Biochemist: Which surface of the target does this nanobody cover? The target is the twitching motility protein PilT from Clostridia, possibly just one domain of it.

Target sequence: MVKLISGKMGSGKTKRIIQLANEAMEKSAGHVVFIDDDKRHMYDLKHDLRFISMADYPVTSISEFLGFVCGVISNDYDIEHIFIDGLCKVMDCKVTQTPEFVSKLEEISKRYDISFIATISCDELPSELDGYLI

Starting nanobody: QVQLVESGGGLVQAGGSLRLSCAASGYTFSIDLYGWYRQAPGKERELVAGIDTGNGKTYYADSVKGRFTISRDNAKNTVYLQMNSLKPEDTAVYYCAALQARYANSRYWGQGTQVTVSS

In silico complex, binder last:
């Protein structure tokens, strides 16, 4: 499944996704991955999940980020949950481009049985994505 | 493995200053972040200050912002916490932490150093 947390910058999205990641660590038999471009959140996450800082990699597009995510998955078949904080920021894209990416995540989620939760900073979420909101 | 040794704690009067040191040894080049946490009796351990080893960016809890300064000497593998304008509420055991994202998000702790601020 794919779920989204949307709202303006400072609306508490990062706090919510960090709490969900820590809760998943408590319940999950498989591995948890947390993707962000800001290492600061490592201080708030449990030590037994994998944290990935996108600032460490030359990823600057939707297709590059999709390839990156597939690479993470191909290296670890025990992943149950992937959390992505700041989806547009890690992909360097506009909010209007996110429906295409979310469609690709749904395909990956079904194929590999991986749960995705991502945050999107925006004033108005594309209406195609309303069904993913939590 | 990473070993962390804190020093510099002690008793100080309110309004005073202390400088904590954390000497890191072992496999330290893969450390992404260093941090200082504190734990007062009966409370959970909380982040006080942090520093990114790659870009030098610093982070502070609101309760210490403007009073505490984290810094790092790369050549000595040592992290410092300069604590100014100390308050009785700052009384706690202070722990140095080192965080790695590269290997299953490992977190290493020192043994802690007591800081006591008397009124």
């Amino acid at each position: 499944m794919v779920k989204l947390i949307s709202g303006k910058m400072g609306s508490g999205k990062t706090k919510r996704i960090i709490q969900l990641a820590n809760e998943a660590m408590e319940k999950s038999a498989g591995h948890v991955v947390f993707i962000d471009d800001d290492k600061r959140h490592m201080y708030d996450l449990k030590h037994d999940l994998r944290f990935i800082s996108m600032a460490d990699y030359p990823v600057t597009s939707i297709s590059e980020f999709l390839g990156f995510v597939c690479g993470v998955i191909s290296n670890d078949y025990d992943i149950e949950h992937i959390f992505i904080d700041g989806l547009c920021k890690v992909m360097d894209c506009k909010v209007t481009q996110t429906p295409e990416f979310v469609s690709k995540l749904e395909e990956i989620s079904k194929r590999y049985d991986i749960s995705f939760i991502a945050t999107i900073s925006c004033d108005e979420l594309p209406s195609e994505l309303d069904g993913y909101l939590i | 493995q990473v070993q962390l040794v804190e020093s510099g704690g002690g008793l100080v009067q309110a309004g005073g200053s202390l400088r904590l040191s954390c000497a890191a040894s072992g496999y330290t080049f893969s450390i992404d972040l260093y941090g200082w946490y504190r734990q007062a009796p009966g409370k959970e351990r909380e982040l006080v200050a942090g520093i990114d080893t790659g870009n030098g960016k610093t982070y502070y809890a609101d309760s210490v912002k403007g009073r505490f300064t984290i810094s790092r000497d790369n050549a000595k593998n040592t992290v410092y916490l300069q604590m100014n304008s100390l308050k009785p509420e700052d009384t706690a055991v202070y722990y140095c932490a080192a965080l790695q994202a590269r290997y299953a998000n490992s977190r290493y702790w020192g043994q802690g150093t007591q800081v006591t601020v008397s009124s």

Structural biologist: It covers a short helix carrying target M42 and Y43, the flanking loops, and a strand running from D48 to F51. Numbering is sequential along each chain, with no antibody scheme. All structures here are models, and the effects on binding are computed from them, not measured. Each design is compared with its parent, the best one so far.

Biochemist: What happens with G50E in the binder's CDR2 and R107E in CDR3?

Structural biologist: That design scores far below the parent. Binder G50 grazes target Y43, and binder R107 hydrogen-bonds to the backbone of target M42 and L45. With the glutamates, the nanobody cannot be placed reliably, so I can neither describe new contacts nor divide the blame.

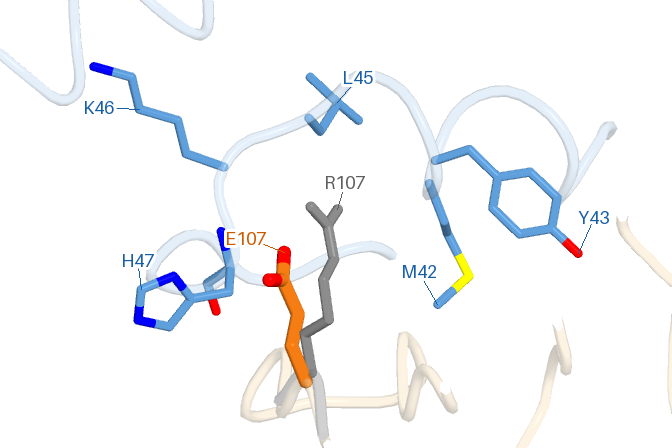
R107E overlaid on the parent's pose, with the old side chain gray, the new one orange, and target M42, Y43 and L45 to H47 blue. Each close-up shows one of several predicted models, with close polar atoms joined by dashes; some don't hold up in repeat predictions, and the text doesn't count them.

Biochemist: And G50M alone?

Structural biologist: It is strongly disfavored by the calculation, again without a trustworthy pose. Glycine has no side chain, so I infer that methionine takes up room that target Y43 needs.

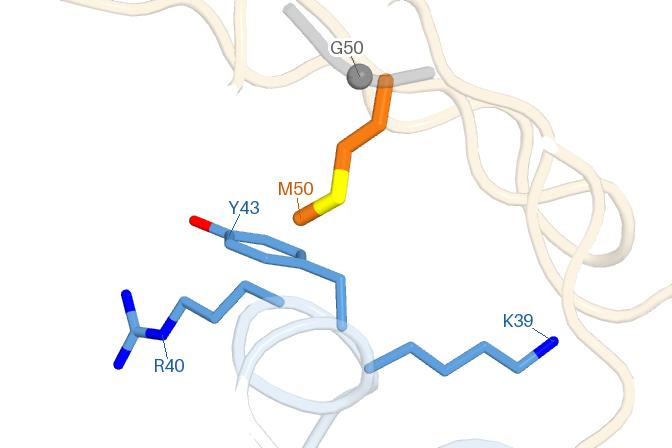
G50M with target K39, R40 and Y43.

Biochemist: How does A104S in CDR3 fare?

Structural biologist: It scores about level with the parent, which stays. The alanine only brushes target H47, D48 and L49. Serine settles against D48 and makes a main-chain hydrogen bond with it, for no evident benefit.

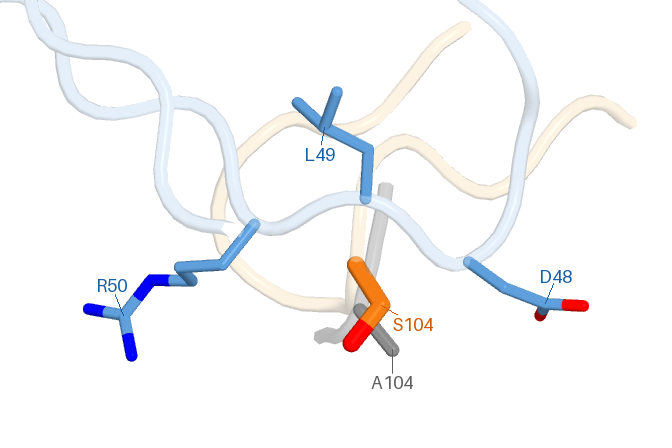
A104S beside target D48, L49 and R50.

Biochemist: What about G35D in CDR1?

Structural biologist: It is predicted to bind far more weakly, and no dependable pose emerges. This glycine also borders target Y43, where aspartate would plausibly add both crowding and a charge that is costly to bury.

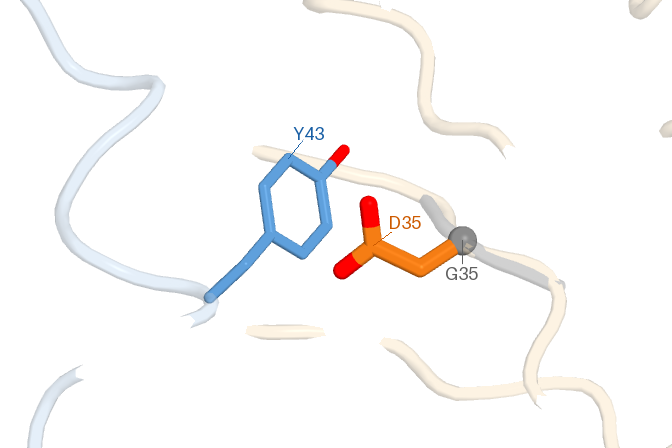
G35D overlaid on the parent's pose, with target Y43.

Biochemist: What do Y103R and N105I do together in CDR3?

Structural biologist: They score above the parent, and both carry forward. Binder N105 hydrogen-bonds to the backbone of target K46. Isoleucine instead nestles against target M42, L45 and F51, while its backbone bonds to H47 and to the main chain of D48 and L49. Binder position 103 goes from no stable contact to skimming target R50 and F51. Covering hydrophobic surface and pairing with the strand probably explain the gain, though neither replacement is isolated.

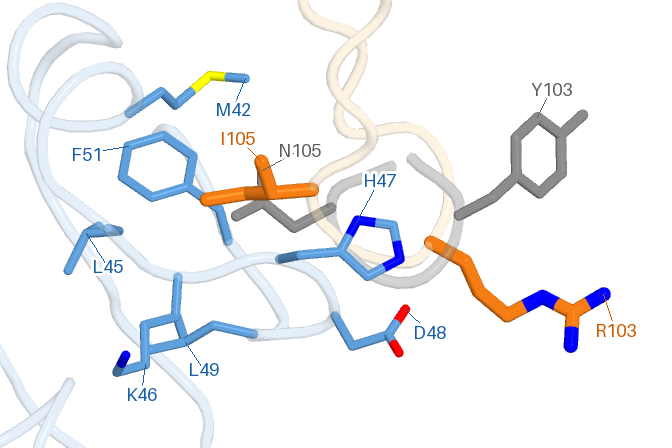
N105I and Y103R with target M42, L45 to L49, and F51.

Biochemist: And I51T and Y59D in CDR2, with Q100L and A104Y in CDR3?

Structural biologist: The calculation has no real preference, so the parent stays. Binder position 51 keeps its backbone bond to target Y43. Y59D gives up contact with that ring for a salt bridge to target R40. Q100L loses a faint contact with target M42, and A104Y adds target L49 to its neighbors D48 and R50. Gains and losses may cancel.

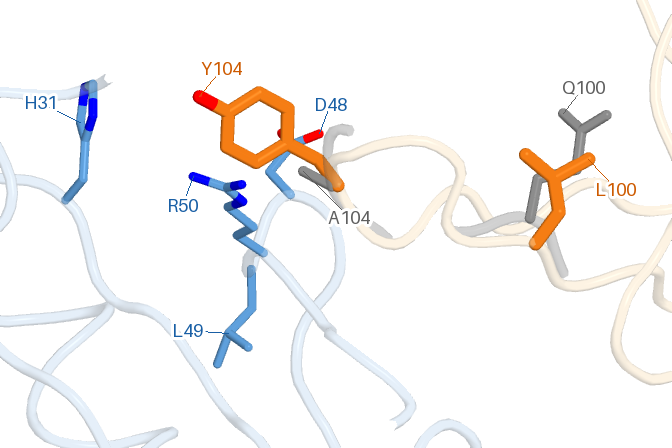
A104Y and Q100L with target H31, D48, L49 and R50.

Biochemist: What about F29S in CDR1, plus A104L, I105T and R107A?

Structural biologist: That design underperforms badly in silico. Threonine keeps the main-chain pairing but loses isoleucine's hydrophobic contacts with target M42, L45 and F51. Alanine cannot supply arginine's hydrogen bonds to the backbone of target M42, Y43 and L45. Either loss could matter. A104L also lets go of target R50, while binder position 29 has no lasting contact either way.

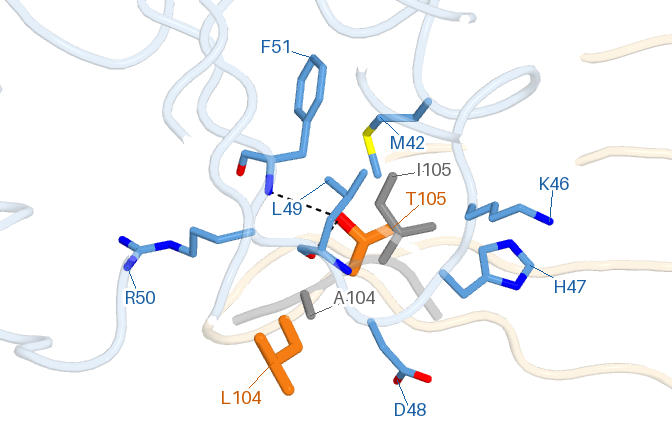
I105T and A104L with target M42 and K46 to F51.

Biochemist: How about D32E, L33V and Y34M in CDR1, with Y59H?

Structural biologist: Predicted binding is much weaker. The shorter valine loses target M42, although binder E32 now reaches it, and binder A104 loses target R50. E32 also lies near the like-charged target D56. Yet its salt bridge to target K39 survives, as do the contacts of binder positions 34 and 59, so the size of the drop is only partly explained.

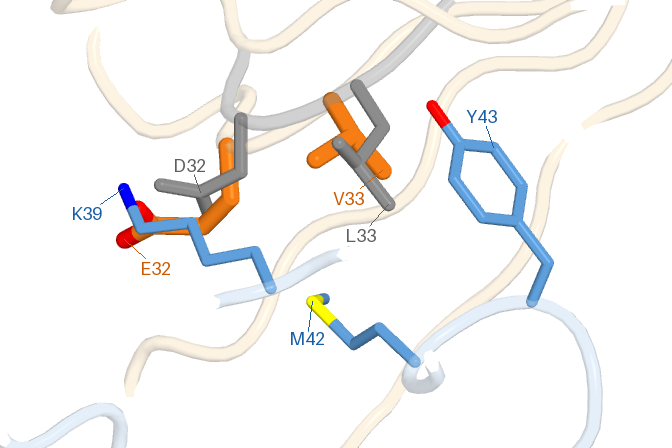
L33V and D32E with target K39, M42 and Y43.

Biochemist: And F29S with A104P, I105N and R107E?

Structural biologist: The calculation heavily disfavors it. Asparagine bonds to the backbone of target H47 and L49, but isoleucine's hydrophobic contacts and main-chain pairing are gone. Glutamate bonds to target H47 and loses arginine's backbone partners, as expected for a side chain that cannot donate to carbonyls. Proline loses target D48 and R50, and binder S29 stays off the interface. A new salt bridge from binder D52 to target K39 evidently cannot compensate.

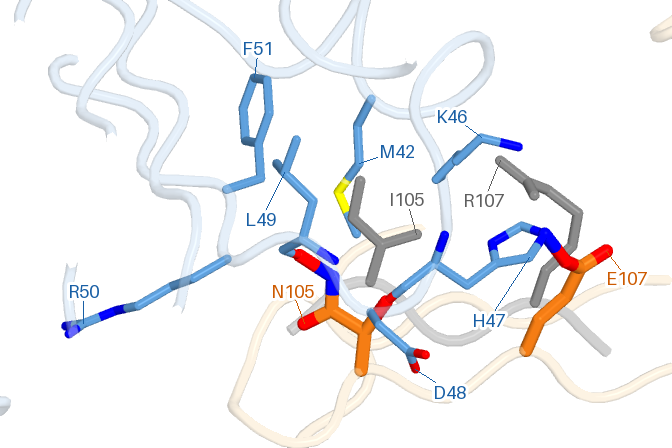
I105N and R107E with target M42 and K46 to F51.

Biochemist: What does A101N do in CDR3?

Structural biologist: It is predicted to bind more tightly and becomes the parent. Asparagine keeps alanine's contacts with target M42 and F51 and adds a hydrogen bond to the F51 backbone. That bond is the likely reason, apparently outweighing the loss of binder A104's contact with target R50 and binder I105's bond to target H47.

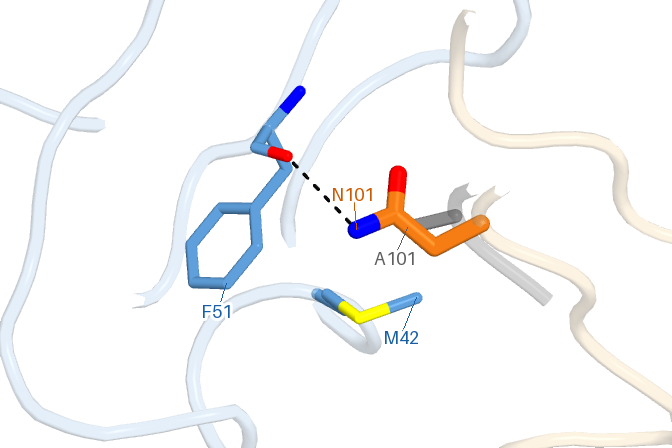
A101N with target M42 and F51.

Biochemist: What about R103Y with A104P?

Structural biologist: The pair scores below the parent. Where arginine only skims target R50, tyrosine lies against target R50, F51 and I52 and hydrogen-bonds to target Y57. Proline keeps target D48 and adds L49. However, binder Y37 stops packing against target Y43, binder I105 loses target L45, and binder K57 nears the like-charged target R40. Gains at the edge may come at the center's expense.

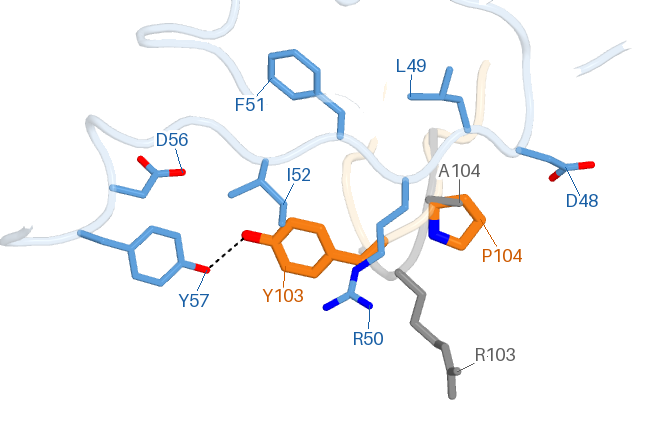
R103Y and A104P with target D48 to I52, D56 and Y57.

Biochemist: And T28I in CDR1, with A104G, S106T and R107Y in CDR3?

Structural biologist: This design outperforms the parent in silico and takes its place. Tyrosine preserves arginine's hydrogen bonds to the backbone of target M42, Y43 and L45, and also rests against target H47. Glycine loosens the contact with target D48, while binder positions 28 and 106 have no consistent contact before or after. Elsewhere, binder K57 gains a salt bridge to target D38. A hydrogen-bond donor with an aromatic ring may suit this site, but the credit belongs to the whole set.

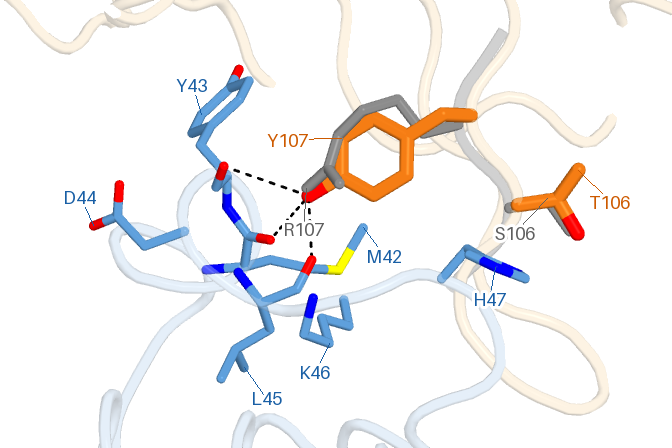
R107Y and S106T with target M42 to H47.

Biochemist: How does L99Y in CDR3 compare?

Structural biologist: It is disfavored by the calculation. Both side chains contact target M42 and Y43, but with tyrosine, binder Y107 loses its bonds to their backbone and binder Y37 no longer packs against Y43. Binder D32 does gain packing with target K39. I suspect the larger ring disturbs its neighbors.

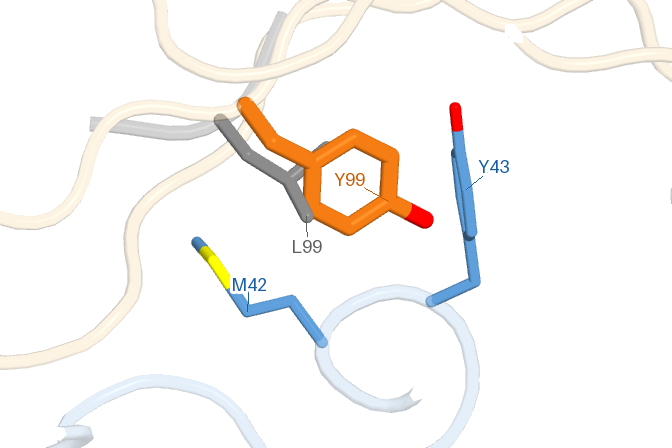
L99Y with target M42 and Y43.

Biochemist: What about D32H, G50M, K57Y and I105L, spread across the CDRs?

Structural biologist: They score far below the parent, with no reliable pose to inspect. In the parent, binder D32 and K57 form salt bridges with target K39 and D38 respectively, and binder I105 covers the hydrophobic patch. G50M, beside target Y43, is strongly disfavored alone in the starting design and may suffice here, so this says little about leucine at 105.

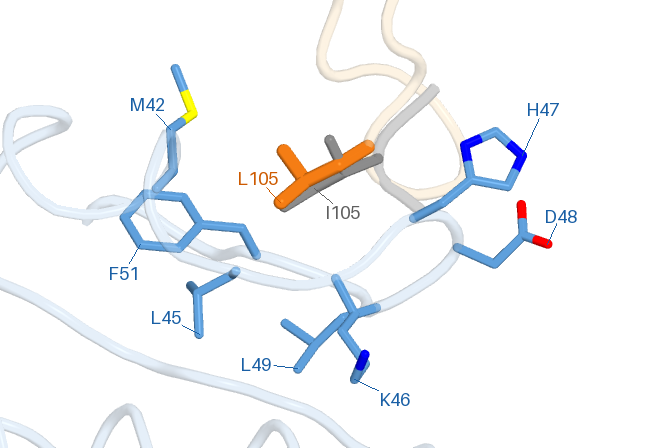
I105L with target M42, L45 to L49, and F51.

Biochemist: And G104K?

Structural biologist: It is predicted to bind more weakly. Glycine lightly touches target D48 to R50, whereas lysine lies against D48 and forms a salt bridge. Binder I105 also gains contact with target H47, but the bridge from binder K57 to target D38 disappears. The exchange of ion pairs may be a poor one, though the contacts don't settle it.

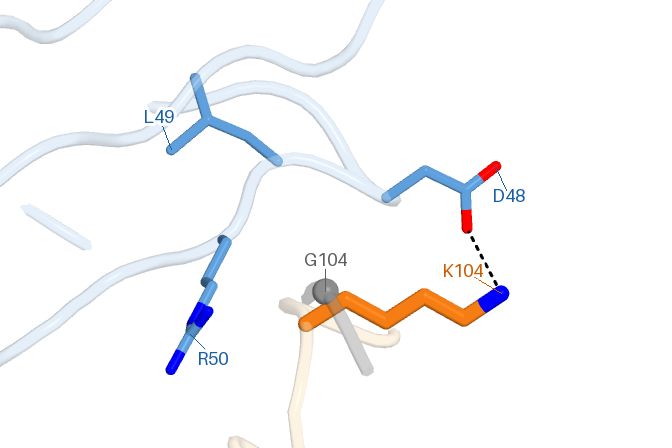
G104K beside target D48, L49 and R50.

Biochemist: Which design comes out best overall?

Structural biologist: The one carrying T28I, A101N, Y103R, A104G, N105I, S106T and R107Y. It scores far above the start, and its interface is predicted with confidence.

Final nanobody: QVQLVESGGGLVQAGGSLRLSCAASGYIFSIDLYGWYRQAPGKERELVAGIDTGNGKTYYADSVKGRFTISRDNAKNTVYLQMNSLKPEDTAVYYCAALQNRRGITYYWGQGTQVTVSS

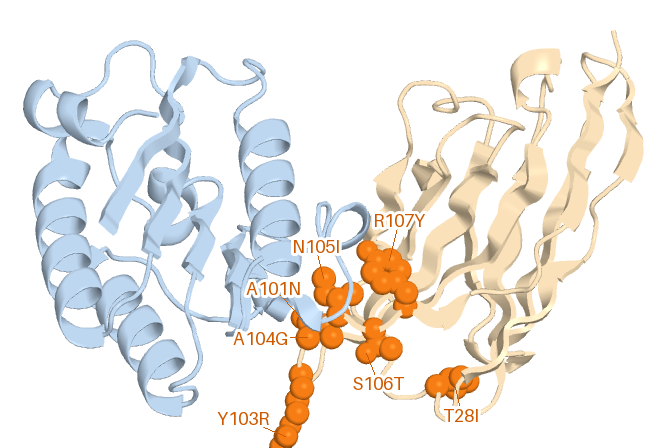
The final complex, with the target pale blue, the binder pale orange, and side chains that differ from the start as orange spheres.

Biochemist: So what does this target want from a binder?

Structural biologist: The predictions favor a snug enclosure for target Y43, lined by binder L33, Y37, L47, Y59 and L99, with backbone hydrogen bonds from binder Y34 and I51. Y37 and L47 are framework residues, so the site extends beyond the CDRs.

In CDR3, they favor hydrophobic I105 against target M42, L45 and F51, its backbone paired with the strand. They also favor side chains that can donate hydrogen bonds to the target backbone: asparagine at 101, and tyrosine or arginine at 107. At the rim, binder D32 and D52 complement target K39, and binder K57 complements target D38.

They argue against replacing binder G35 or G50, putting tyrosine at 99, or combining a polar 105 with alanine or glutamate at 107. Extra contacts from binder position 104 bring no predicted gain in themselves, so weigh any new contact against what it displaces.